User: How can an antibody grip a surface where acidic side chains, lysines and aromatic rings lie close together, mostly along beta strands? The site belongs to a DUF3846 domain-containing protein from Bacillota.

Target: MNVVYVKIHSDLRKEGQIYQVSDEVEQEVEIFADGKVCLHAISHEGLPCWEEEKEVEPDVALEMLAKIATYLENPRTFQVDHVGQWQLNAKYEDGSTKEVKGPMIGKVMADNVDLTAYLREKLPFMSLGIFDQTDSL

Starting antibody Fv: VH: EVTLKESGPALVKPTQTLTLTCTFSGFSLSDSGGRVGWIRQPPGKALEWLANIWSSGNKFYNPSLKNRLTISKDTSKNQVVLTMTNMDPVDTATYYCARLKRRTIDVWGQGTMVTVSS VL: DIQMTQSPSSLSASVGDRVTITCLASEDIFDHLAWYQQKPGKAPKLLIYAASSLYSGVPSRFSGSGSGTDYTLTISSLQPEDFATYYCQQNFDSSYTFGGGTKVEIK

Here is the predicted structure of the unmutated complex.
Amino acid sequence: MNVVYVKIHSDLRKEGQIYQVSDEVEQEVEIFADGKVCLHAISHEGLPCWEEEKEVEPDVALEMLAKIATYLENPRTFQVDHVGQWQLNAKYEDGSTKEVKGPMIGKVMADNVDLTAYLREKLPFMSLGIFDQTDSL
Amino acid sequence: EVTLKESGPALVKPTQTLTLTCTFSGFSLSDSGGRVGWIRQPPGKALEWLANIWSSGNKFYNPSLKNRLTISKDTSKNQVVLTMTNMDPVDTATYYCARLKRRTIDVWGQGTMVTVSS
Amino acid sequence: DIQMTQSPSSLSASVGDRVTITCLASEDIFDHLAWYQQKPGKAPKLLIYAASSLYSGVPSRFSGSGSGTDYTLTISSLQPEDFATYYCQQNFDSSYTFGGGTKVEIK
Repeated sequence: MNVVYVKIHSDLRKEGQIYQVSDEVEQEVEIFADGKVCLHAISHEGLPCWEEEKEVEPDVALEMLAKIATYLENPRTFQVDHVGQWQLNAKYEDGSTKEVKGPMIGKVMADNVDLTAYLREKLPFMSLGIFDQTDSL
Repeated sequence: EVTLKESGPALVKPTQTLTLTCTFSGFSLSDSGGRVGWIRQPPGKALEWLANIWSSGNKFYNPSLKNRLTISKDTSKNQVVLTMTNMDPVDTATYYCARLKRRTIDVWGQGTMVTVSS
Repeated sequence: DIQMTQSPSSLSASVGDRVTITCLASEDIFDHLAWYQQKPGKAPKLLIYAASSLYSGVPSRFSGSGSGTDYTLTISSLQPEDFATYYCQQNFDSSYTFGGGTKVEIK
């Protein structure tokens, strides 16, 4: 079943770090089959800070969604203390949905593809967390 | 200030092709995320979305009407054109063009009434 | 296509009343829903976007709520200038479907 939409929420907080109420500590990324992609930054207070909306070629969007669909066929999840969590919400072409959660550490694999690295490359945004902490450039 | 204005014929005969032009100011389709759409409203009835065109050139049509609709843009003239083929009396409506931001219509034109009658 | 079922089709209320209008989507639209107000003879105006975000210049008595498939527009204290027809619209997918509208009449 084809995935036609994905939202990925990422909690970028690190244990032991002190945050200001206005610090950007969470992200949401949305990927649409028509090529629309969105990034929402969320403050420590839980309020939206800013957002970007961009377009990618529909073929690129469909490729991203297909790789996420591959992961969703056999998702693995586990608990890890002292890191934030991510949440993936997917919508299939028949209108059904799926939700998967995981820790902001480790690799999320679609076959042999590291999805975090793949999505960071394909999405036209900087400093994306996706499924793990934002590493240096 | 963002404004949009529809122009085209007020009367069209059945089977003819309707061509409507939207001329806008206060923004450009070359702006990031710039989008223009067309919506119609038959007298006393609900709004019906027709088509959108994005700054990228991507086009989207109402699936029930897509065989009859063509949308195009001329960015240098700040214009968007909608063509609708094989007009029928049921297509009598006020036609609006509008600016979309984040897929939401935030500015509407005043609308132009198009009557389809023999 | 994503169907949008709006209810009621019309209502009458007094100035000061709390008014609630509902919109039901046939599929999850992930808060990609807008509300518009249309007065007779005029083009519609945007009230709410992203299900709950108030558009600039819209009075705070208007609010949007809901998620998934169920969405609501609320007018906390109806004013004479709120006599209008209200429409929801999903802007999740490329069908951009409007609801059938709700006519609000001031008693």

Reply: It has to cover nonpolar surface while giving buried charges partners to replace the water they lose. Every structure and binding effect discussed here is computed, not measured.

H: and L: mark the antibody's heavy and light chains, and target residues have no prefix. Numbering runs sequentially along each chain. Each mutant is compared with the baseline, the best design so far.

User: Classify L:Phe30 to Gln with L:Phe92 to Met as affinity-enhancing, affinity-reducing or neutral.

Reply: Strongly affinity-reducing, by prediction. In the baseline, L:Phe30 in CDR-L1 rests against Tyr5, Lys91 and Thr97, while L:Phe92 in CDR-L3 covers Tyr5, Phe32 and Lys91. The mutant cannot be placed reliably, so lost aromatic packing is only an inferred cause.

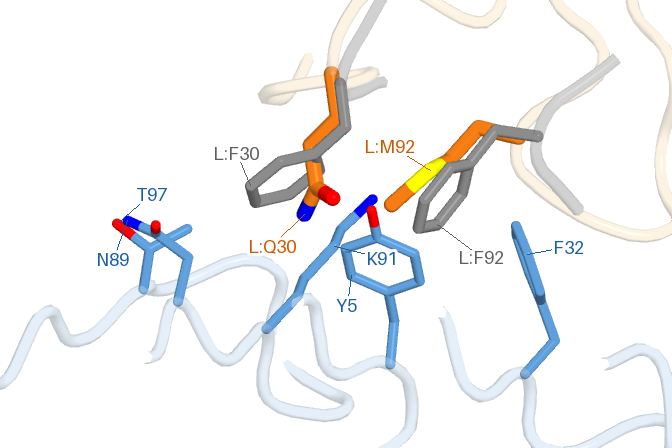
L:Phe30 to Gln and L:Phe92 to Met on the baseline pose, with old side chains gray, new ones orange, and target Tyr5, Phe32, Lys91 and Thr97 blue. Here and below, any dashes link polar atoms that lie close in one sampled model; the text counts only contacts that most of the models share.

User: True or false: H:Arg102 to Lys would boost affinity.

Reply: True, predicted affinity goes up, and this becomes the baseline. Either side chain at this CDR-H3 position lies against Glu51 and forms a salt bridge with it, so the contacts leave the gain unexplained.

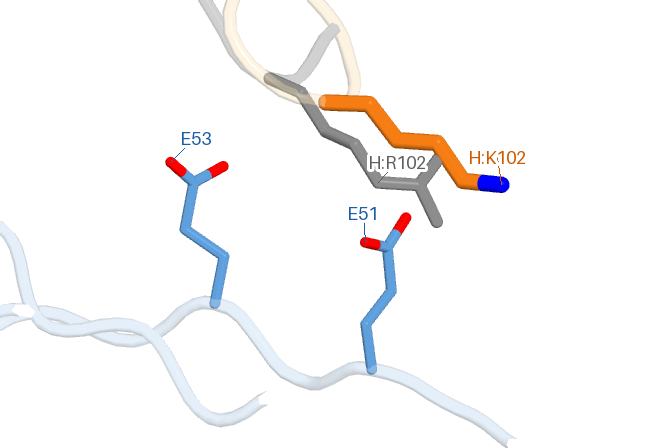
H:Arg102 to Lys, beside Glu51 and Glu53.

User: State how H:Phe60 to Lys alters the interaction.

Reply: The modelled interaction is diminished. The CDR-H2 phenylalanine only grazes Asp34. Lysine forms a salt bridge there, but H:Arg35 loses its bridge to Glu55. The new ion pair may not repay the cost of shedding water, and H:Phe60 stays.

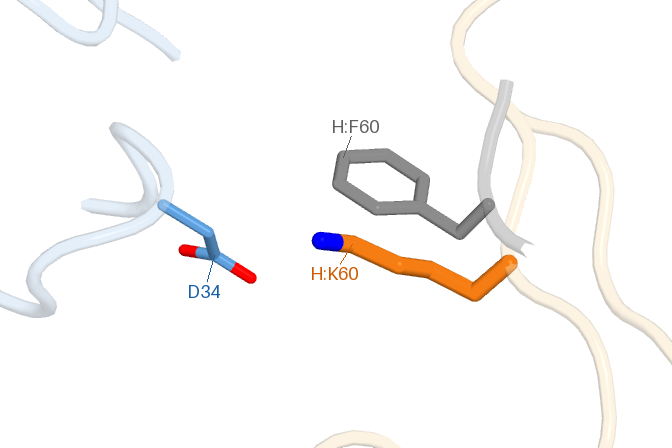
H:Phe60 to Lys, beside Asp34.

User: With H:Arg35 to Leu and L:Phe92 to Trp, is binding increased, decreased or unchanged?

Reply: Greatly decreased in the prediction. Leucine cannot replace the salt bridges from H:Arg35 in CDR-H1 to Glu53 and Glu55, and tryptophan may fit poorly against Tyr5, Phe32 and Lys91. No dependable pose emerges, and either mutation could be responsible.

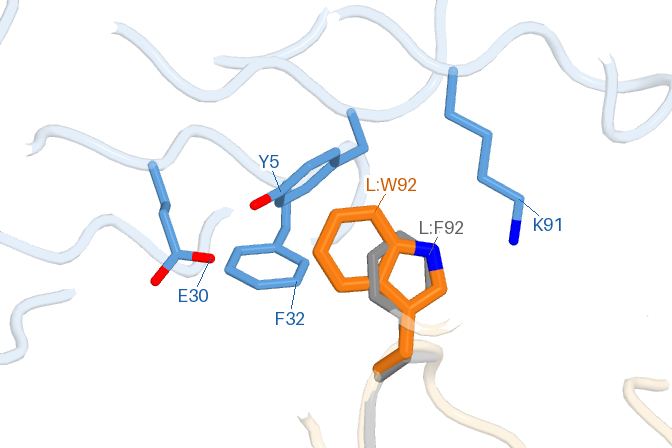
L:Phe92 to Trp on the baseline pose, with Tyr5, Glu30, Phe32 and Lys91.

User: What is the expected outcome of H:Lys102 to Asn?

Reply: Binding is expected to stay about the same. The short, neutral asparagine gives up the packing and salt bridge with Glu51 and merely brushes Glu51 and Glu53. That suggests the bridge contributes little overall. The baseline keeps lysine.

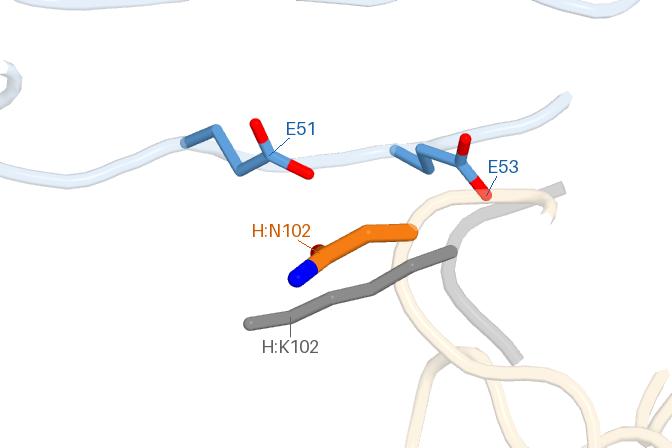
H:Lys102 to Asn, near Glu51 and Glu53.

User: Sort H:Leu100 to Glu with L:Asn91 to Asp: stronger binder, weaker binder or no change.

Reply: A stronger binder, as computed, and both mutations carry forward. Position H:100 in CDR-H3 has no lasting target contact before or after. In CDR-L3, L:Asn91 skims Lys36, while the aspartate holds no stable contact. The bridge from H:Arg35 to Glu55 also disappears, so direct contacts do not account for the improvement.

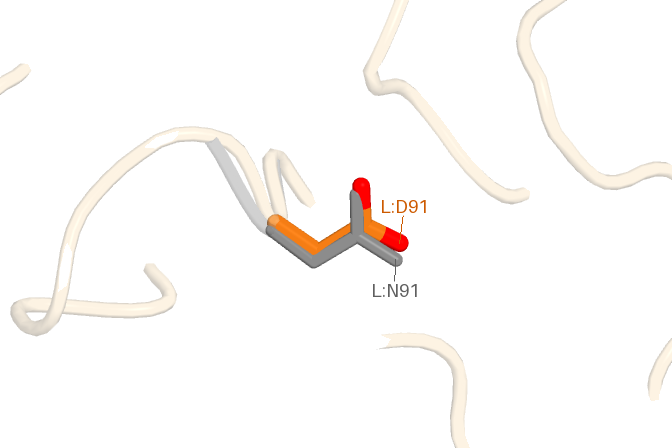
L:Asn91 to Asp, with no target residue near enough to show.

User: Is L:Asp28 to Glu with L:Asp93 to Ser affinity-enhancing, affinity-reducing or neutral?

Reply: Affinity-enhancing in the model, so both join the baseline. In CDR-L1, L:Glu28 keeps the backbone hydrogen bond to Lys91 and adds packing against Thr97. Position L:93 makes no persistent contact either way. Glutamate's extra reach may help, but its share cannot be separated from the serine's.

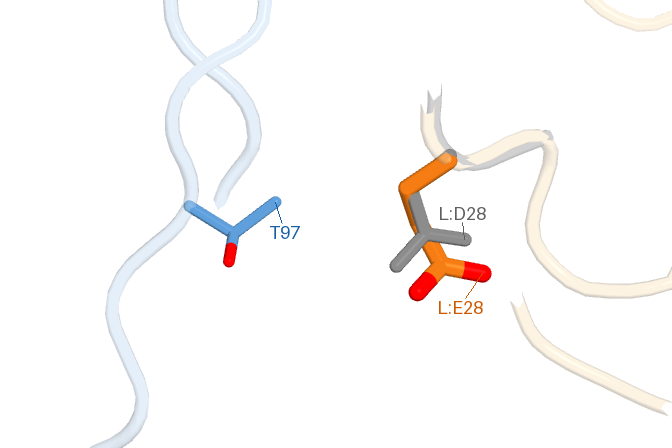
L:Asp28 to Glu, beside Thr97.

User: True or false: L:Phe30 to Gln with L:Phe92 to Tyr would raise affinity.

Reply: False; predicted affinity falls steeply, and the bound arrangement is uncertain. The baseline rings together cover Tyr5, Phe32, Asn89, Lys91 and Thr97. Glutamine removes one ring and tyrosine adds a hydroxyl to the other, perhaps making the pair too polar for this patch.

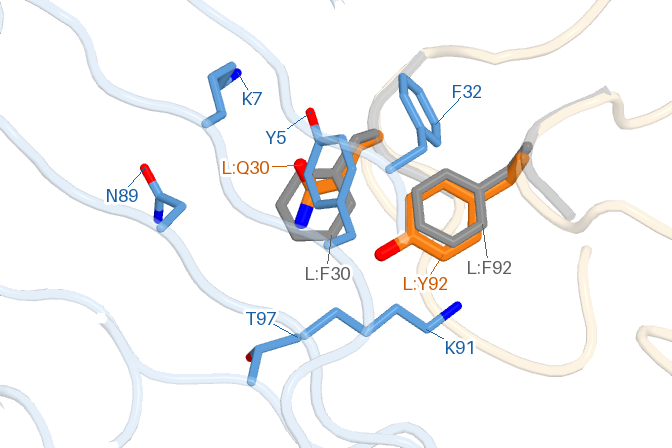
L:Phe30 to Gln and L:Phe92 to Tyr on the baseline pose, with Tyr5, Phe32, Asn89, Lys91 and Thr97.

User: How does H:Lys102 to Tyr alter the interaction?

Reply: It leaves the predicted strength essentially unaltered. In the current baseline, lysine lies against Glu51 and Glu53, with a salt bridge to the first and a backbone hydrogen bond to the second. Tyrosine only skirts these and Glu52. Nearby, H:Arg103 loses its Phe32 packing and Asp34 bridge but escapes the like charge of Lys36, which may partly compensate. Lysine stays.

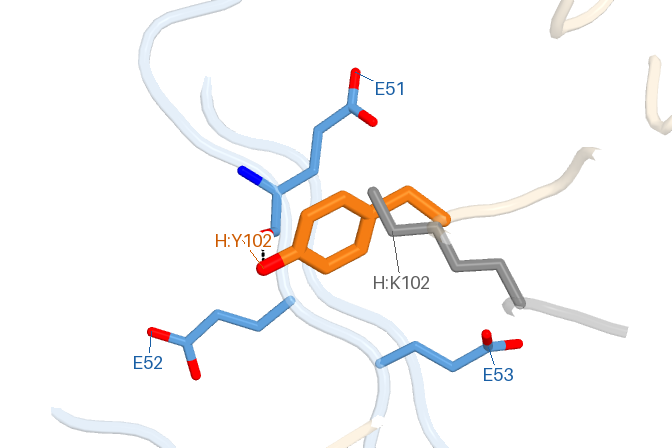
H:Lys102 to Tyr, near Glu51, Glu52 and Glu53.

User: Classify binding after H:Arg35 to Phe and L:Phe30 to Leu as increased, decreased or unchanged.

Reply: Sharply decreased, as modelled. H:Phe35 leans on Lys36 and Glu53 but cannot keep the Glu53 salt bridge. The smaller L:Leu30 retains Tyr5 and Lys91 while losing Asn89 and Thr97. H:Ser56 gains a backbone hydrogen bond to Glu55, but packing is lost between L:Phe92 and Phe32 and between L:Glu27 and Lys91. Poorer charge pairing and thinner coverage may both contribute.

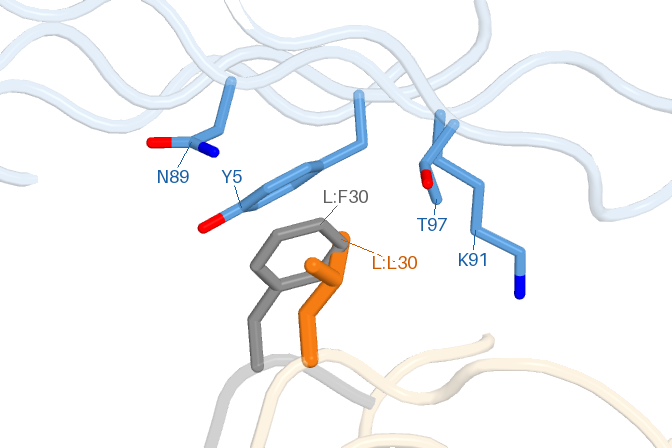
L:Phe30 to Leu, with Tyr5, Asn89, Lys91 and Thr97.

User: What is expected from H:Trp54 to Arg with H:Lys102 to Phe?

Reply: Probably unchanged binding, according to the prediction, so neither is kept. In CDR-H2, tryptophan lies against Asp34 and Glu55, whereas arginine forms salt bridges with both. H:Phe102 keeps only the Glu51 packing. H:Arg103 gains contact with His40 and loses its Phe32 packing, Asp34 bridge and closeness to the Lys36 charge. Gains and losses may cancel.

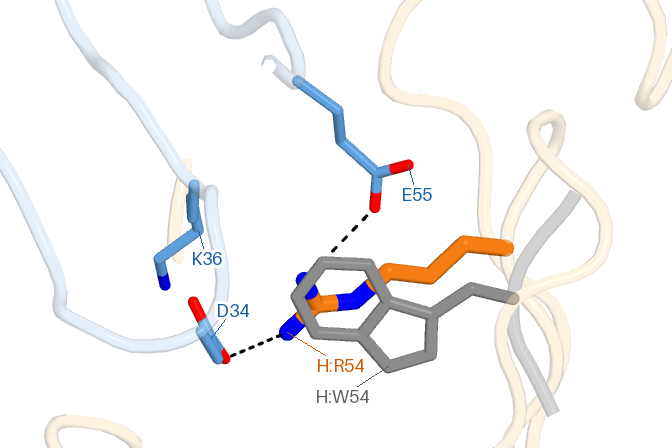
H:Trp54 to Arg, with Asp34, Lys36 and Glu55.

User: Which bin fits H:Trp54 to Tyr with L:Phe92 to Glu: stronger, weaker or no change?

Reply: A weaker binder, by prediction. H:Tyr54 still rests on Glu55 and swaps packing against Asp34 for a hydrogen bond. L:Glu92 keeps Tyr5 and forms a salt bridge with Lys91, but loses the ring's packing against Phe32 and Lys91. The packing of L:Glu27 shifts from Lys91 to Gly95, and H:Asn58 picks up Pro58. The new polar contacts may be poor substitutes for lost ring surface.

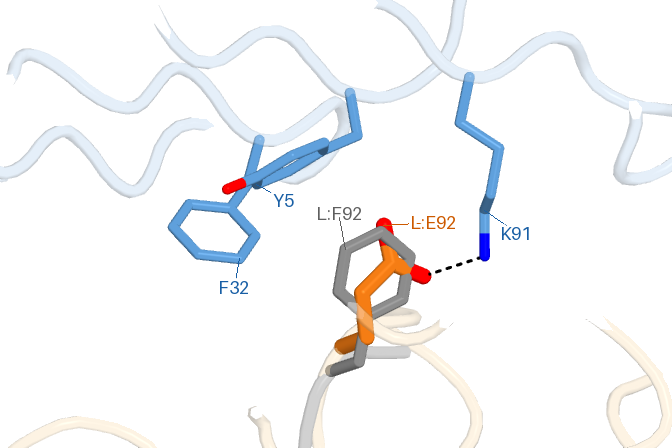
L:Phe92 to Glu, with Tyr5, Phe32 and Lys91.

User: Classify H:Arg103 to Ile with L:Ser94 to Tyr as affinity-enhancing, affinity-reducing or neutral.

Reply: Affinity-reducing, as computed. The CDR-H3 arginine lies along Phe32 and Lys36 and pairs with Asp34, despite the lysine's nearby positive charge. Isoleucine makes only glancing contact with Glu51. Position L:94 hardly reaches Asp34 with either side chain, so losing arginine is the likelier cause, though it is not isolated.

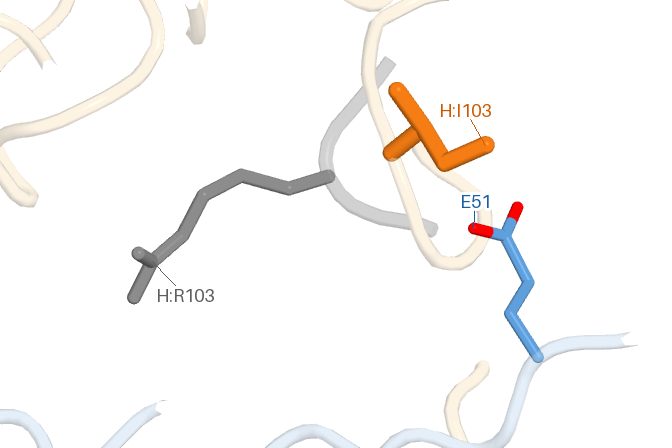
H:Arg103 to Ile near Glu51, with the baseline laid onto the mutant's pose.

User: True or false: H:Asn58 to Ser with L:Phe30 to Tyr would boost affinity.

Reply: False; computed affinity drops a long way, and no trustworthy pose results. H:Asn58 in CDR-H2 only grazes Asp34, while L:Phe30 sits among Tyr5, Asn89, Lys91 and Thr97. Even an added hydroxyl may be unwelcome there, although the serine could contribute.

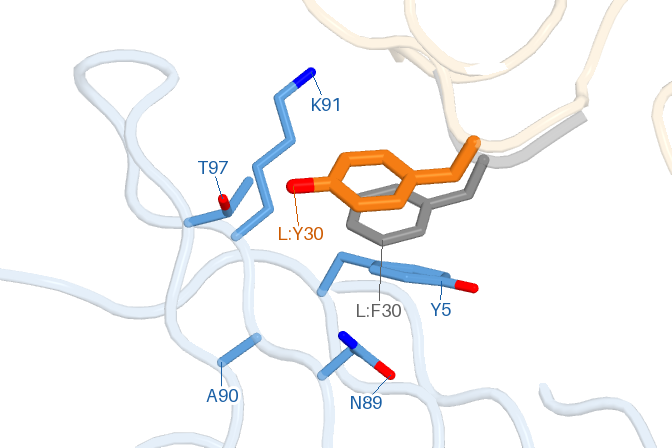
L:Phe30 to Tyr on the baseline pose, with Tyr5, Asn89, Lys91 and Thr97.

User: State how H:Gly33 to Ala with L:Glu28 to Gln alters the interaction.

Reply: The modelled interaction is about as strong as before, and the baseline stands. Alanine loses glycine's faint contacts with Glu53 and Glu55. L:Gln28 preserves both the backbone hydrogen bond to Lys91 and the Thr97 packing, suggesting this position needs no negative charge.

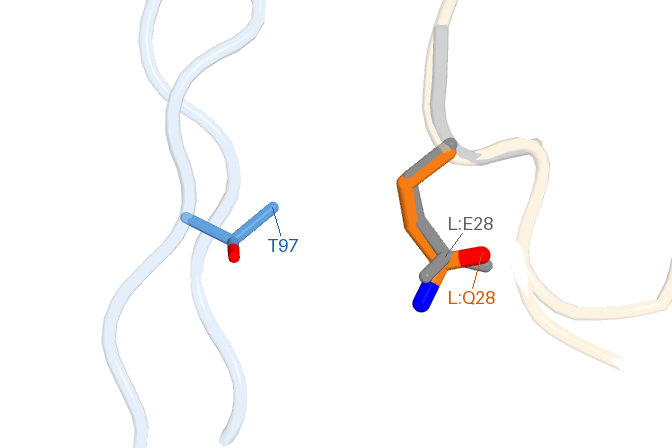
L:Glu28 to Gln, beside Thr97.

User: Does H:Lys102 to Phe alone leave binding increased, decreased or unchanged?

Reply: Roughly unchanged in the prediction, so lysine remains. The ring rests on Glu51 without the salt bridge or the Glu53 contacts, and H:Arg103 loses its bridge to Asp34. These ion pairs again appear dispensable.

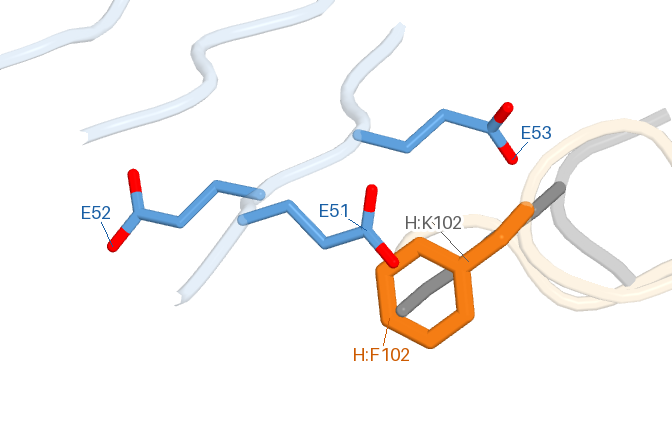
H:Lys102 to Phe, near Glu51, Glu52 and Glu53.

User: What is the expected outcome of H:Arg103 to Phe with L:Phe30 to Asn?

Reply: Greatly diminished binding is expected. H:Phe103 meets Lys36 and Glu53, giving up Phe32 and Asp34. L:Asn30 replaces the ring's packing with hydrogen bonds to Tyr5, Lys7 and Glu30. L:Asp91 gains a backbone hydrogen bond to Lys36, but H:Lys102 loses its Glu51 bridge and L:Glu28 leaves Thr97. Hydrogen bonds compete with water and may not repay the lost packing.

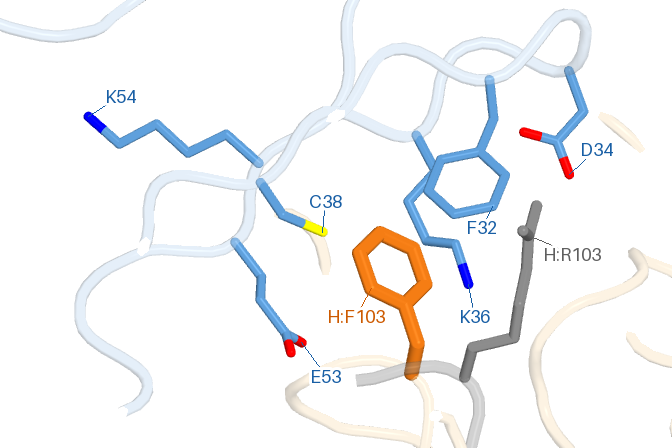
H:Arg103 to Phe, with Phe32, Asp34, Lys36 and Glu53.

User: Which design comes out best overall?

Reply: The one combining H:Arg102 to Lys, H:Leu100 to Glu, L:Asn91 to Asp, L:Asp28 to Glu and L:Asp93 to Ser. It is predicted to bind far better than the start, with a confidently modelled interface.

Sequence: VH: EVTLKESGPALVKPTQTLTLTCTFSGFSLSDSGGRVGWIRQPPGKALEWLANIWSSGNKFYNPSLKNRLTISKDTSKNQVVLTMTNMDPVDTATYYCAREKKRTIDVWGQGTMVTVSS VL: DIQMTQSPSSLSASVGDRVTITCLASEEIFDHLAWYQQKPGKAPKLLIYAASSLYSGVPSRFSGSGSGTDYTLTISSLQPEDFATYYCQQDFSSSYTFGGGTKVEIK

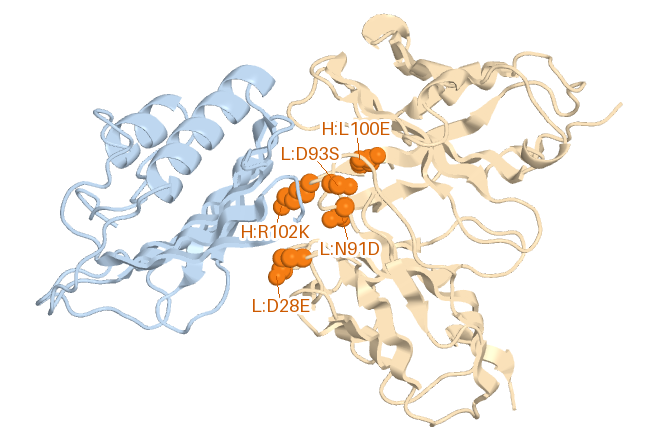
The whole final complex, with the target pale blue, the antibody pale orange and the changed side chains as orange spheres.

User: What does this target want from a binder?

Reply: The predictions favor phenylalanines at L:30 and L:92, covering Tyr5, Phe32 and Lys91. Around them, L:Glu27 pairs with Lys91, L:His32 hydrogen-bonds to Glu30, and glutamate or glutamine at L:28 reaches Thr97.

Toward the acidic residues, they favor keeping H:Arg35 against Glu53 and H:Arg103 along Phe32 and Lys36, with H:Trp54 and H:Ser56 meeting Glu55. The case for both phenylalanines and both arginines rests on paired mutations. Position H:102 is permissive: lysine outperforms arginine, and asparagine, tyrosine and phenylalanine do about as well as lysine. H:Glu100 and L:Asp91 are favored together, for no evident contact reason.

The predictions argue against lysine at H:60, against nonpolar replacements for H:Arg35 or H:Arg103, and above all against making the two light-chain rings smaller, bulkier or more polar, even in exchange for a hydrogen bond or salt bridge.